Scientist: The target is a DUF35 domain-containing protein from the Asgard group, possibly just one domain of it: MRIKGSVCPVCDHSVVPPRVICPKCGVGKTEMDQVTFSNTGTIESFTTSRMPPEGFADTLLLALVRLREGPVVLCSGQGSFSDQIDIGSDVMIEKNKEGLLTFRPS

The starting binder is a nanobody, numbered sequentially along its chain rather than by an antibody scheme: QVQLVESGGGLVQAGGSLRLSCAASGSISNFNSMGWYRQAPGKQRELVAAIYRSGLTVYADSVKGRFTLSRDNAKNTVYLQMNSLKPEDTAVYYCNVDLDERYWGQGTQVTVSS

Structure prediction before any mutation:
């Protein structure tokens, strides 16, 4: 699976999701290149999120993952992964049924 | 001002190879990015391959493993080696160099017959 994004031909800033206008350069003549990135990266930060109905605890991890090519994406992961990852850990990124980015330990 | 001239396009059978060249008339030593884009009839121009100042090189998924971007800095020339060509690769191929602004070549036709 490849992750859609953009690269600025002026300043080489990379971003996910794809954009037409470079967020660093701002409005200008140059449109960003539409590209795909690898689905591997490293954890920059993570935290626990609870999404239960009241009375239940059902946890998942939320992580900022830096892709190999440079952009940072927000991904969720199973709460049970908390014992397997730390900042700097290698992860793989997938999409769930809703099209949202998820990660798992490599 | 920089002029870009593409060459190497043409008609080729599926499975064949072509090498595109893009010669710049002036210095491109201060480039921000260089690459090749293509436009098929009725479609938007799309990135094929690019190299950025940082050294990041990208390829469209549809050409990955078949096309290779290279350059000869001494000759101000950018190349695209296209192997295992498919009818879907049929398009006008444009060289692009970003310096103080984006410069485009006039394009070279690549036609891949089945």
């Amino acid at each position: 699976m490849r992750i859609k994004g953009s690269v600025c031909p002026v300043c080489d800033h990379s971003v996910v999701p794809p954009r037409v206008i470079c967020p660093k350069c701002g409005v200008g003549k140059t449109e960003m290149d539409q590209v795909t990135f690898s689905n591997t990266g490293t954890i920059e930060s993570f935290t626990t999120s609870r999404m239960p109905p009241e009375g239940f605890a059902d946890t998942l991890l939320l992580a900022l993952v830096r892709l190999r090519e440079g952009p940072v994406v927000l991904c969720s992961g199973q709460g049970s992964f908390s014992d397997q990852i730390d900042i700097g850990s290698d992860v793989m990124i997938e999409k769930n049924k809703e099209g949202l980015l998820t990660f798992r330990p490599s | 001002q920089v002029q870009l001239v593409e060459s190497g396009g043409g008609l080729v059978q599926a499975g064949g190879s072509l090498r595109l060249s893009c010669a710049a008339s002036g210095s491109i030593s201060n480039f921000n990015s260089m690459g090749w884009y293509r436009q098929a009839p009725g479609k938007q121009r799309e990135l094929v391959a690019a190299i950025y100042r940082s050294g990041l090189t990208v390829y469209a998924d549809s050409v990955k493993g078949r096309f290779t971007l290279s350059r000869d800095n001494a000759k101000n020339t950018v190349y695209l080696q296209m192997n295992s060509l498919k009818p879907e690769d049929t398009a006008v191929y444009y060289c692009n160099v970003d310096l103080d602004e984006r410069y485009w070549g006039q394009g070279t036709q690549v036609t891949v017959s089945s």

Where do they meet?

Colleague: The site combines target strand residues, including Val7, Asp12, Asp33, Val35, Thr36 and Phe37, with loop residues such as Pro9, Val10, Thr30, Glu31 and Glu69. The nanobody meets it with its CDR loops and part of its framework. Every structure and binding outcome here is computed, not measured.

Scientist: The first step pairs the binder mutations Asn30Ser in CDR1 and Asp100Gly in CDR3. Neither original residue touches the target steadily. What happens?

Colleague: The pair is expected to help, and both carry forward. Neither new residue makes a steady contact, and binder Asp61 loses its salt bridge to target Arg2, so the contacts don't explain the gain.

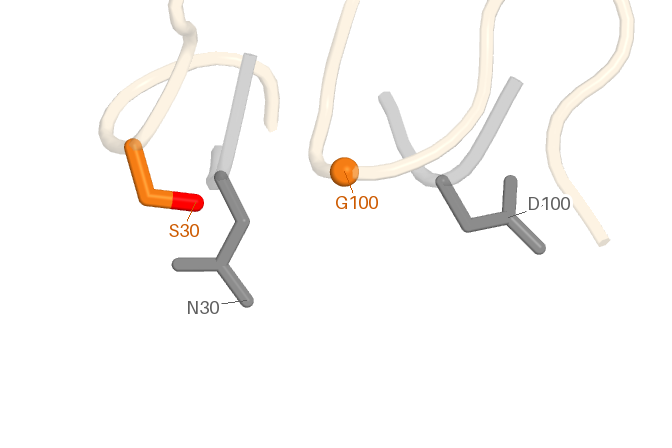
Asn30Ser and Asp100Gly, with old side chains gray and new ones orange; target residues, blue in these close-ups, are too distant to appear. Throughout, dashed lines are the polar contacts of just the one model drawn; the text goes by what most predictions agree on, which may be fewer bonds.

Scientist: What about Tyr52Arg in CDR2 with Arg102Thr in CDR3? The tyrosine rests on target Val7, Pro9 and Asp12 and hydrogen-bonds to Asp33, while the arginine lies against target Pro9 and Thr30.

Colleague: That variant is far less likely to bind, by the model, and is dropped. It has no reliable placement on the target, and the two mutations' effects can't be separated here.

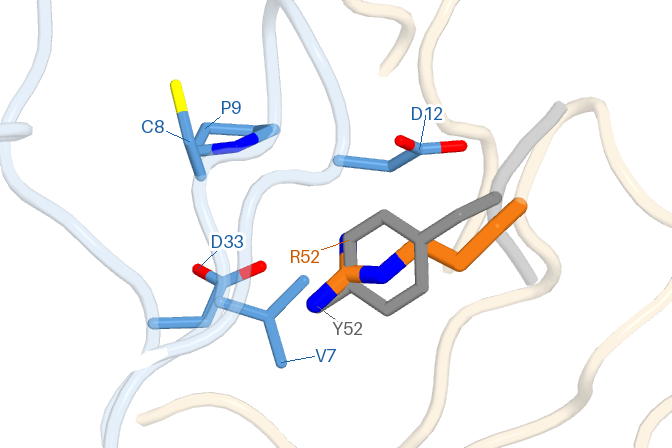
Tyr52Arg overlaid on the earlier pose, near target Val7, Pro9, Asp12 and Asp33.

Scientist: Binder Val58, in CDR2, sits against target Val35. How does Val58Ile fare?

Colleague: It is predicted to bind more tightly and becomes the best design so far. Isoleucine keeps Val35 and also reaches target Phe37 and Glu69, so its extra carbon probably fills spare room. Elsewhere, binder Asp98 and the Gly100 backbone gain hydrogen bonds to target Thr30, though binder Tyr37 stops packing against target Asp33.

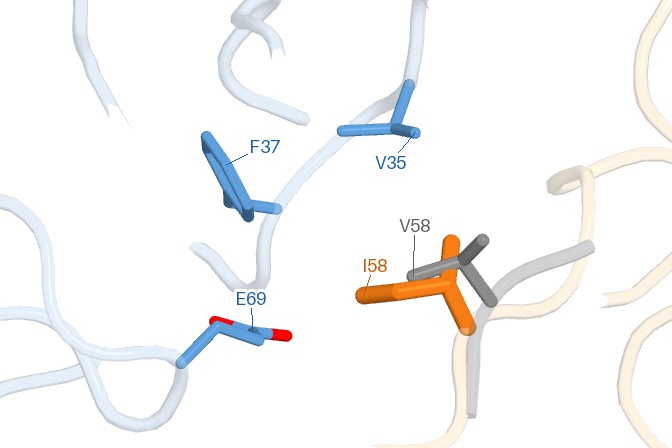
Val58Ile with target Val35, Phe37 and Glu69.

Scientist: Nearby, binder Leu56 leans on target Glu69. What does Leu56Ile do?

Colleague: The predicted effect is strongly negative, so leucine stays. Isoleucine still touches Glu69, leaving no obvious explanation in the contacts. Its branch next to the backbone may fit this spot poorly.

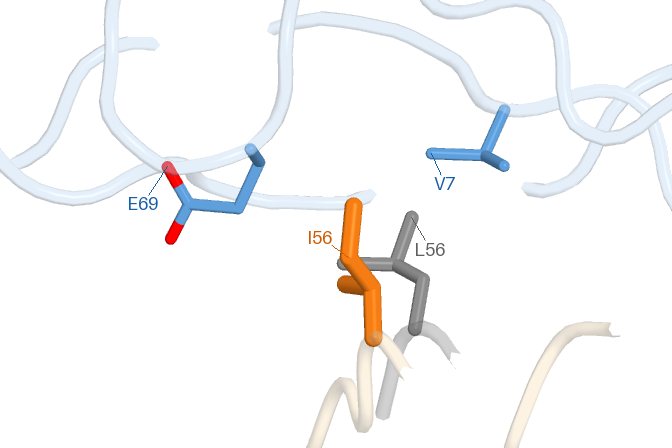
Leu56Ile beside target Val7 and Glu69.

Scientist: Now take Asn32Met with Tyr52Ser. Binder Asn32, in CDR1, touches target Val10, and Tyr52 spans target Val7, Pro9, Asp12 and Asp33.

Colleague: Together they are expected to hurt badly, and neither is kept. No dependable pose emerges. Losing the large ring is a plausible cause, but methionine's share is unknown.

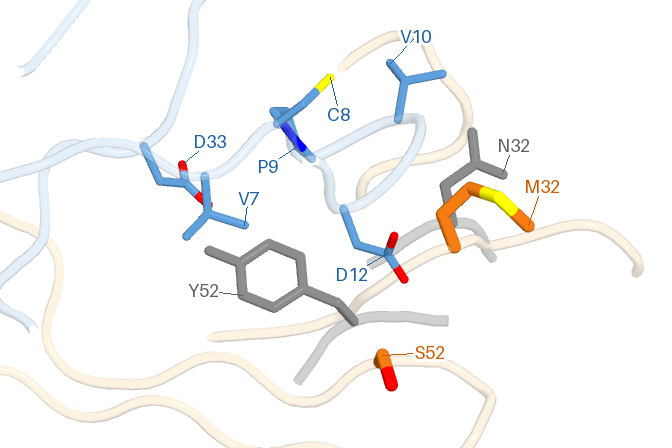
Asn32Met and Tyr52Ser overlaid on the earlier pose, near target Val7, Pro9, Val10, Asp12 and Asp33.

Scientist: In CDR3, binder Asp98 rests on target Pro9 and hydrogen-bonds to Thr30. What comes of Asp98Val?

Colleague: By the model it is more likely to bind, and it joins the best design so far. Valine gives up the hydrogen bond but stays on Pro9, whose nonpolar ring probably suits it better than a charged group. Binder Asn32 gains a hydrogen bond to the target's Val10 backbone, while binder Arg102 leaves Pro9.

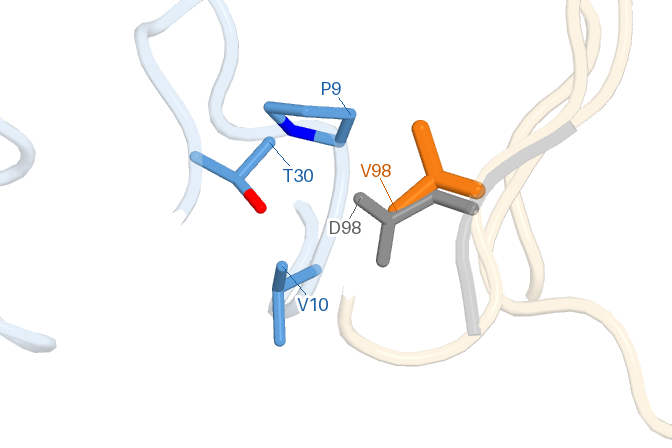
Asp98Val with target Pro9, Val10 and Thr30.

Scientist: Binder Arg53, in CDR2, only grazes target Asp12. And Arg53Lys?

Colleague: Predicted binding is about the same, so arginine stays. Lysine also just brushes Asp12, and binder Tyr52 no longer packs on target Asp33. Either positive side chain seems peripheral here.

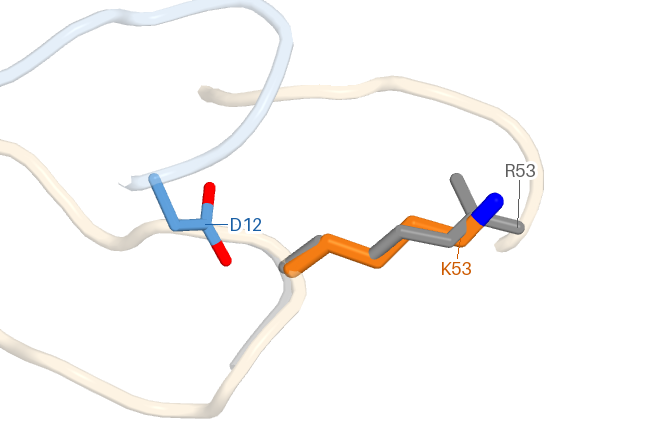
Arg53Lys near target Asp12.

Scientist: Next is Tyr59Thr, in CDR2, with Arg102Thr. Tyr59 hardly reaches target Thr36. Arg102 now hydrogen-bonds to the target's Glu31 backbone and forms a salt bridge with Asp33.

Colleague: The pair is predicted to bind more weakly and is set aside. Thr59 has no steady contact, and Thr102 hydrogen-bonds to target Thr30 instead. Binder Gly100 loses its bond to Thr30, and packing lapses between binder Ile58 and target Phe37 and between binder Tyr52 and target Asp33. The missing salt bridge may matter, but neither mutation is isolated.

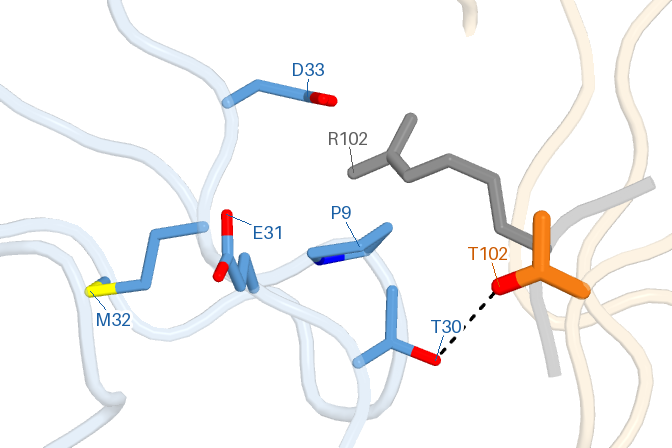
Arg102Thr with target Thr30, Glu31 and Asp33.

Scientist: How about Tyr52Arg alone? At this point the tyrosine lies over target Val7, Pro9 and Asp33, with a hydrogen bond to Asp33.

Colleague: It is expected to hurt greatly, so tyrosine stays. Arginine forms salt bridges with target Asp12 and Asp33, touches Pro9 and hydrogen-bonds to the Val7 backbone. However, binder Ser33 loses its hold on Pro9, and binder Ser54 its backbone bond to Asp12. Matching charges apparently can't replace the ring's fit.

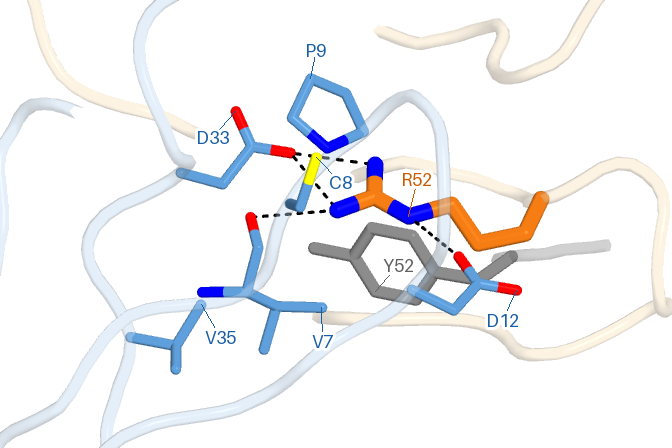
Tyr52Arg among target Val7, Pro9, Asp12 and Asp33.

Scientist: Binder Met34, in CDR1, has no steady target contact. What does Met34Leu bring?

Colleague: The predicted effect is roughly neutral, and it isn't adopted. Leucine doesn't engage the target either, which may be why, although binder Ser33 loses its hydrogen bond to the target's Pro9 backbone.

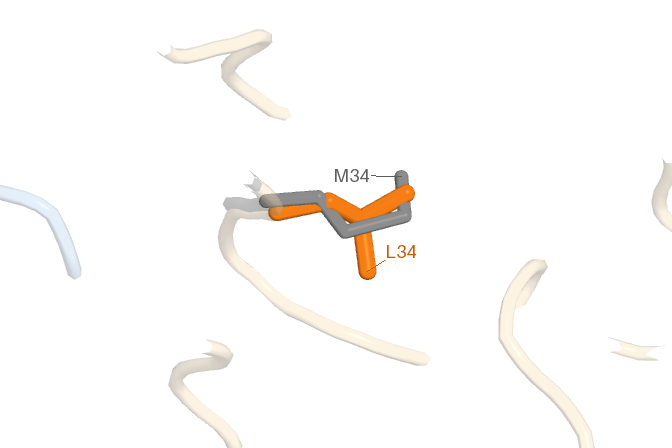
Met34Leu, with no target residue close enough to draw.

Scientist: Consider Tyr52Leu with Gly100Met. Tyr52 covers target Val7, Pro9 and Asp33, and the Gly100 backbone bonds to target Thr30.

Colleague: Binding is predicted to be much weaker, and both are discarded. The pose shifts: Leu52 meets target Pro9 and Glu31, and the Met100 backbone bonds to target Thr36. Binder Leu56 and Ile58 lose target Glu69 and Phe37, respectively, and binder Ser33 loses its bond to Pro9. Either mutation could drive the move.

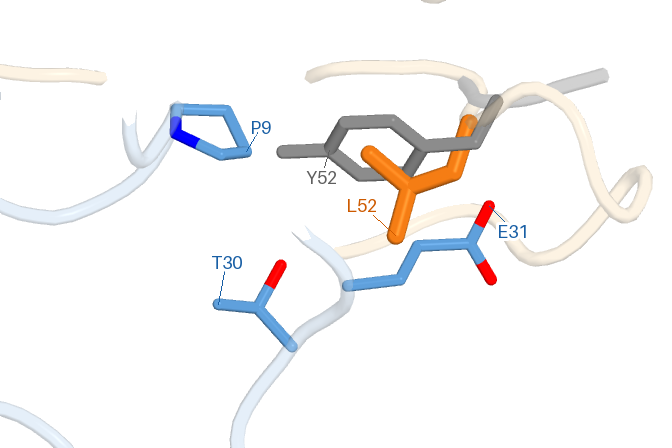
Tyr52Leu near target Pro9, Thr30 and Glu31, with the old binder overlaid on the new pose.

Scientist: What if Met34Leu and Arg53Lys come together? The methionine has no steady contact, and the arginine skims target Asp12.

Colleague: The model sees little difference, so neither carries forward. The new residues are just as peripheral, and binder Ser33 again loses its bond to target Pro9.

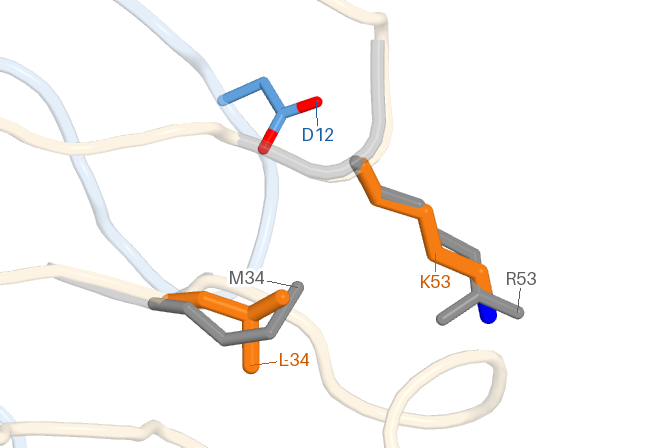
Met34Leu and Arg53Lys, with target Asp12.

Scientist: And Tyr52Ser by itself, replacing the side chain that lies across target Val7, Pro9 and Asp33?

Colleague: It is far less likely to bind, by the model, and is rejected. No convincing pose appears, even with binder Asn32 intact. Serine has a hydroxyl, but is presumably too short to cover that surface.

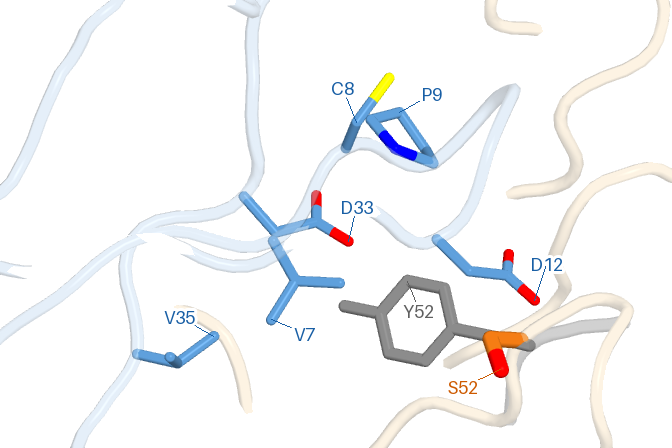
Tyr52Ser overlaid on the earlier pose, near target Val7, Pro9 and Asp33.

Scientist: Tyr52Phe removes only the hydroxyl from the residue that covers target Val7 and Pro9 and bonds to Asp33. What follows?

Colleague: The predicted effect is negative, though milder than with the other replacements here, and tyrosine remains. Phenylalanine keeps Val7 and Pro9 but loses Asp33, and binder Ser33's bond to Pro9 also goes. Both ring and hydroxyl appear to contribute.

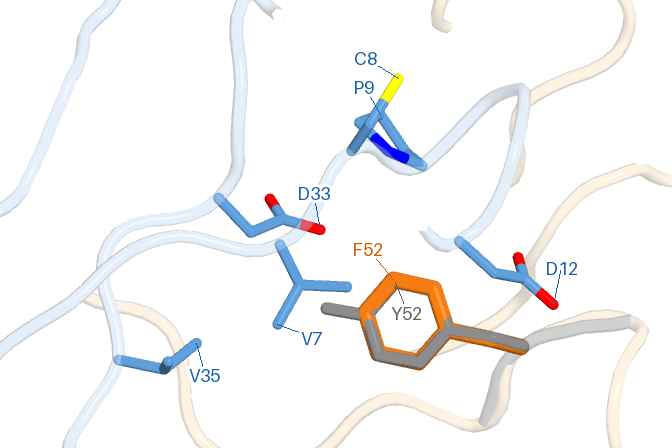
Tyr52Phe with target Val7, Pro9 and Asp33.

Scientist: Binder Ser54, in CDR2, hydrogen-bonds to target Asp12 through both backbone and side chain. What about Ser54Arg?

Colleague: Expected binding is essentially unchanged, and serine stays. Arginine keeps the backbone bond and lies against Asp12 without forming a salt bridge. That packing may offset the lost side-chain bond.

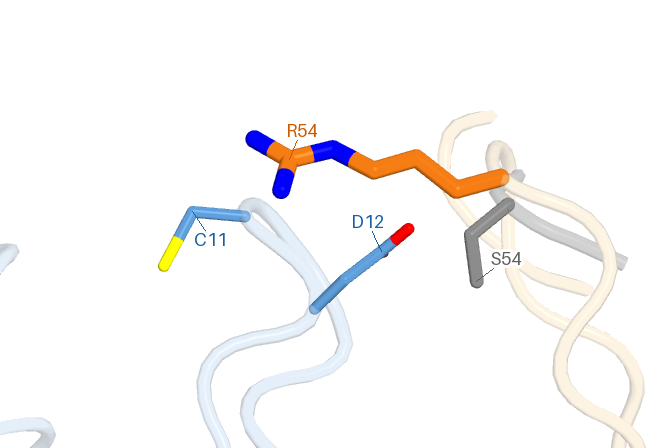
Ser54Arg beside target Cys11 and Asp12.

Scientist: Binder Ile58 touches target Val35, Phe37 and Glu69. How does Ile58Arg compare?

Colleague: It is predicted to bind more weakly, so isoleucine is retained. Arginine lies against target Val7, Val35 and Phe37 but doesn't pair with Glu69, which binder Leu56 also loses. A charge probably sits poorly on this largely nonpolar patch.

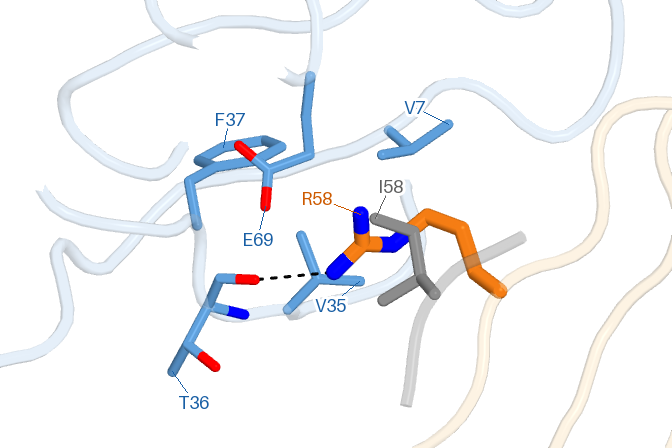
Ile58Arg with target Val7, Val35, Phe37 and Glu69.

Scientist: Then there is Ser33Gly, in CDR1, with Leu56Ile. Ser33 rests on target Pro9 and bonds to its backbone, and Leu56 touches target Val7 and Glu69.

Colleague: These are expected to hurt, and neither is kept. Glycine barely reaches Pro9, and isoleucine touches only Glu69. Either loss could matter. Leu56Ile alone cost more, but in an earlier design, so glycine's effect remains unclear.

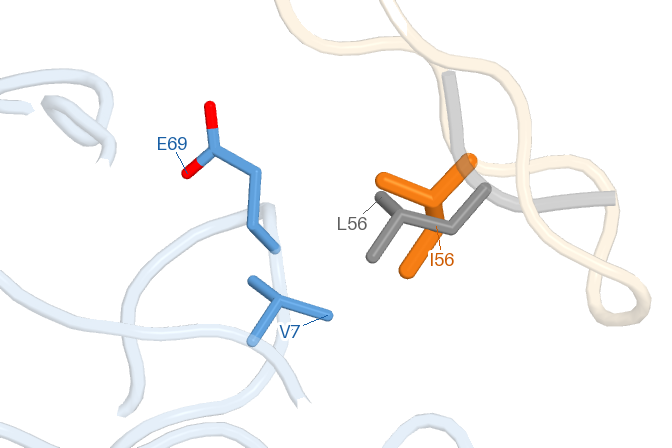
Leu56Ile with target Val7 and Glu69.

Scientist: Which design is best overall?

Colleague: The one carrying Asn30Ser, Val58Ile, Asp98Val and Asp100Gly. It is predicted to bind far more tightly than the start, with moderate confidence in the modelled interface. Its sequence is: QVQLVESGGGLVQAGGSLRLSCAASGSISSFNSMGWYRQAPGKQRELVAAIYRSGLTIYADSVKGRFTLSRDNAKNTVYLQMNSLKPEDTAVYYCNVVLGERYWGQGTQVTVSS

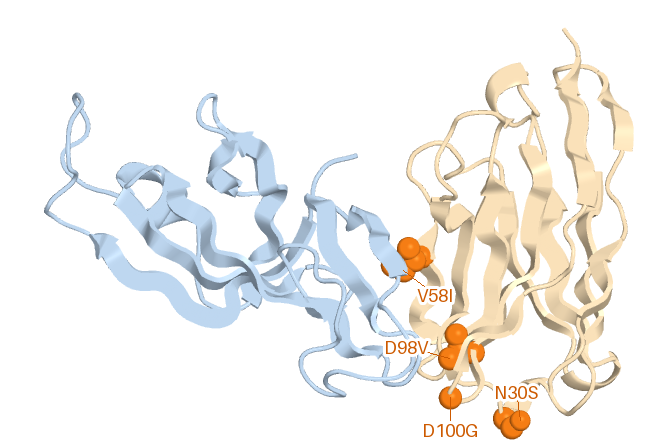
The final complex, with the target pale blue, the binder pale orange and the changed side chains as orange spheres.

Scientist: So what does this target want from a binder?

Colleague: The predictions favor tyrosine at binder position 52, with its ring on target Val7 and Pro9 and its hydroxyl toward Asp33. Around it they favor nonpolar side chains of the right shape: Leu56 on target Val7 and Glu69, Ile58 on target Val35 and Phe37, and Val98 on target Pro9.

Polar contacts complete the modelled interface, though their individual worth is less certain. Binder Asn32 and Ser33 bond to the target backbone at Val10 and Pro9, Ser54 to target Asp12, Asp61 to target Thr36, and the Gly100 backbone to target Thr30. Binder Tyr37, Leu47 and Arg102 gather around target Asp33.

Binder positions 34, 53 and 54 tolerate the swaps tried, without predicted gain. The predictions argue against replacing Tyr52, using isoleucine at 56, or putting arginine at 52 or 58 merely because acidic target residues lie nearby.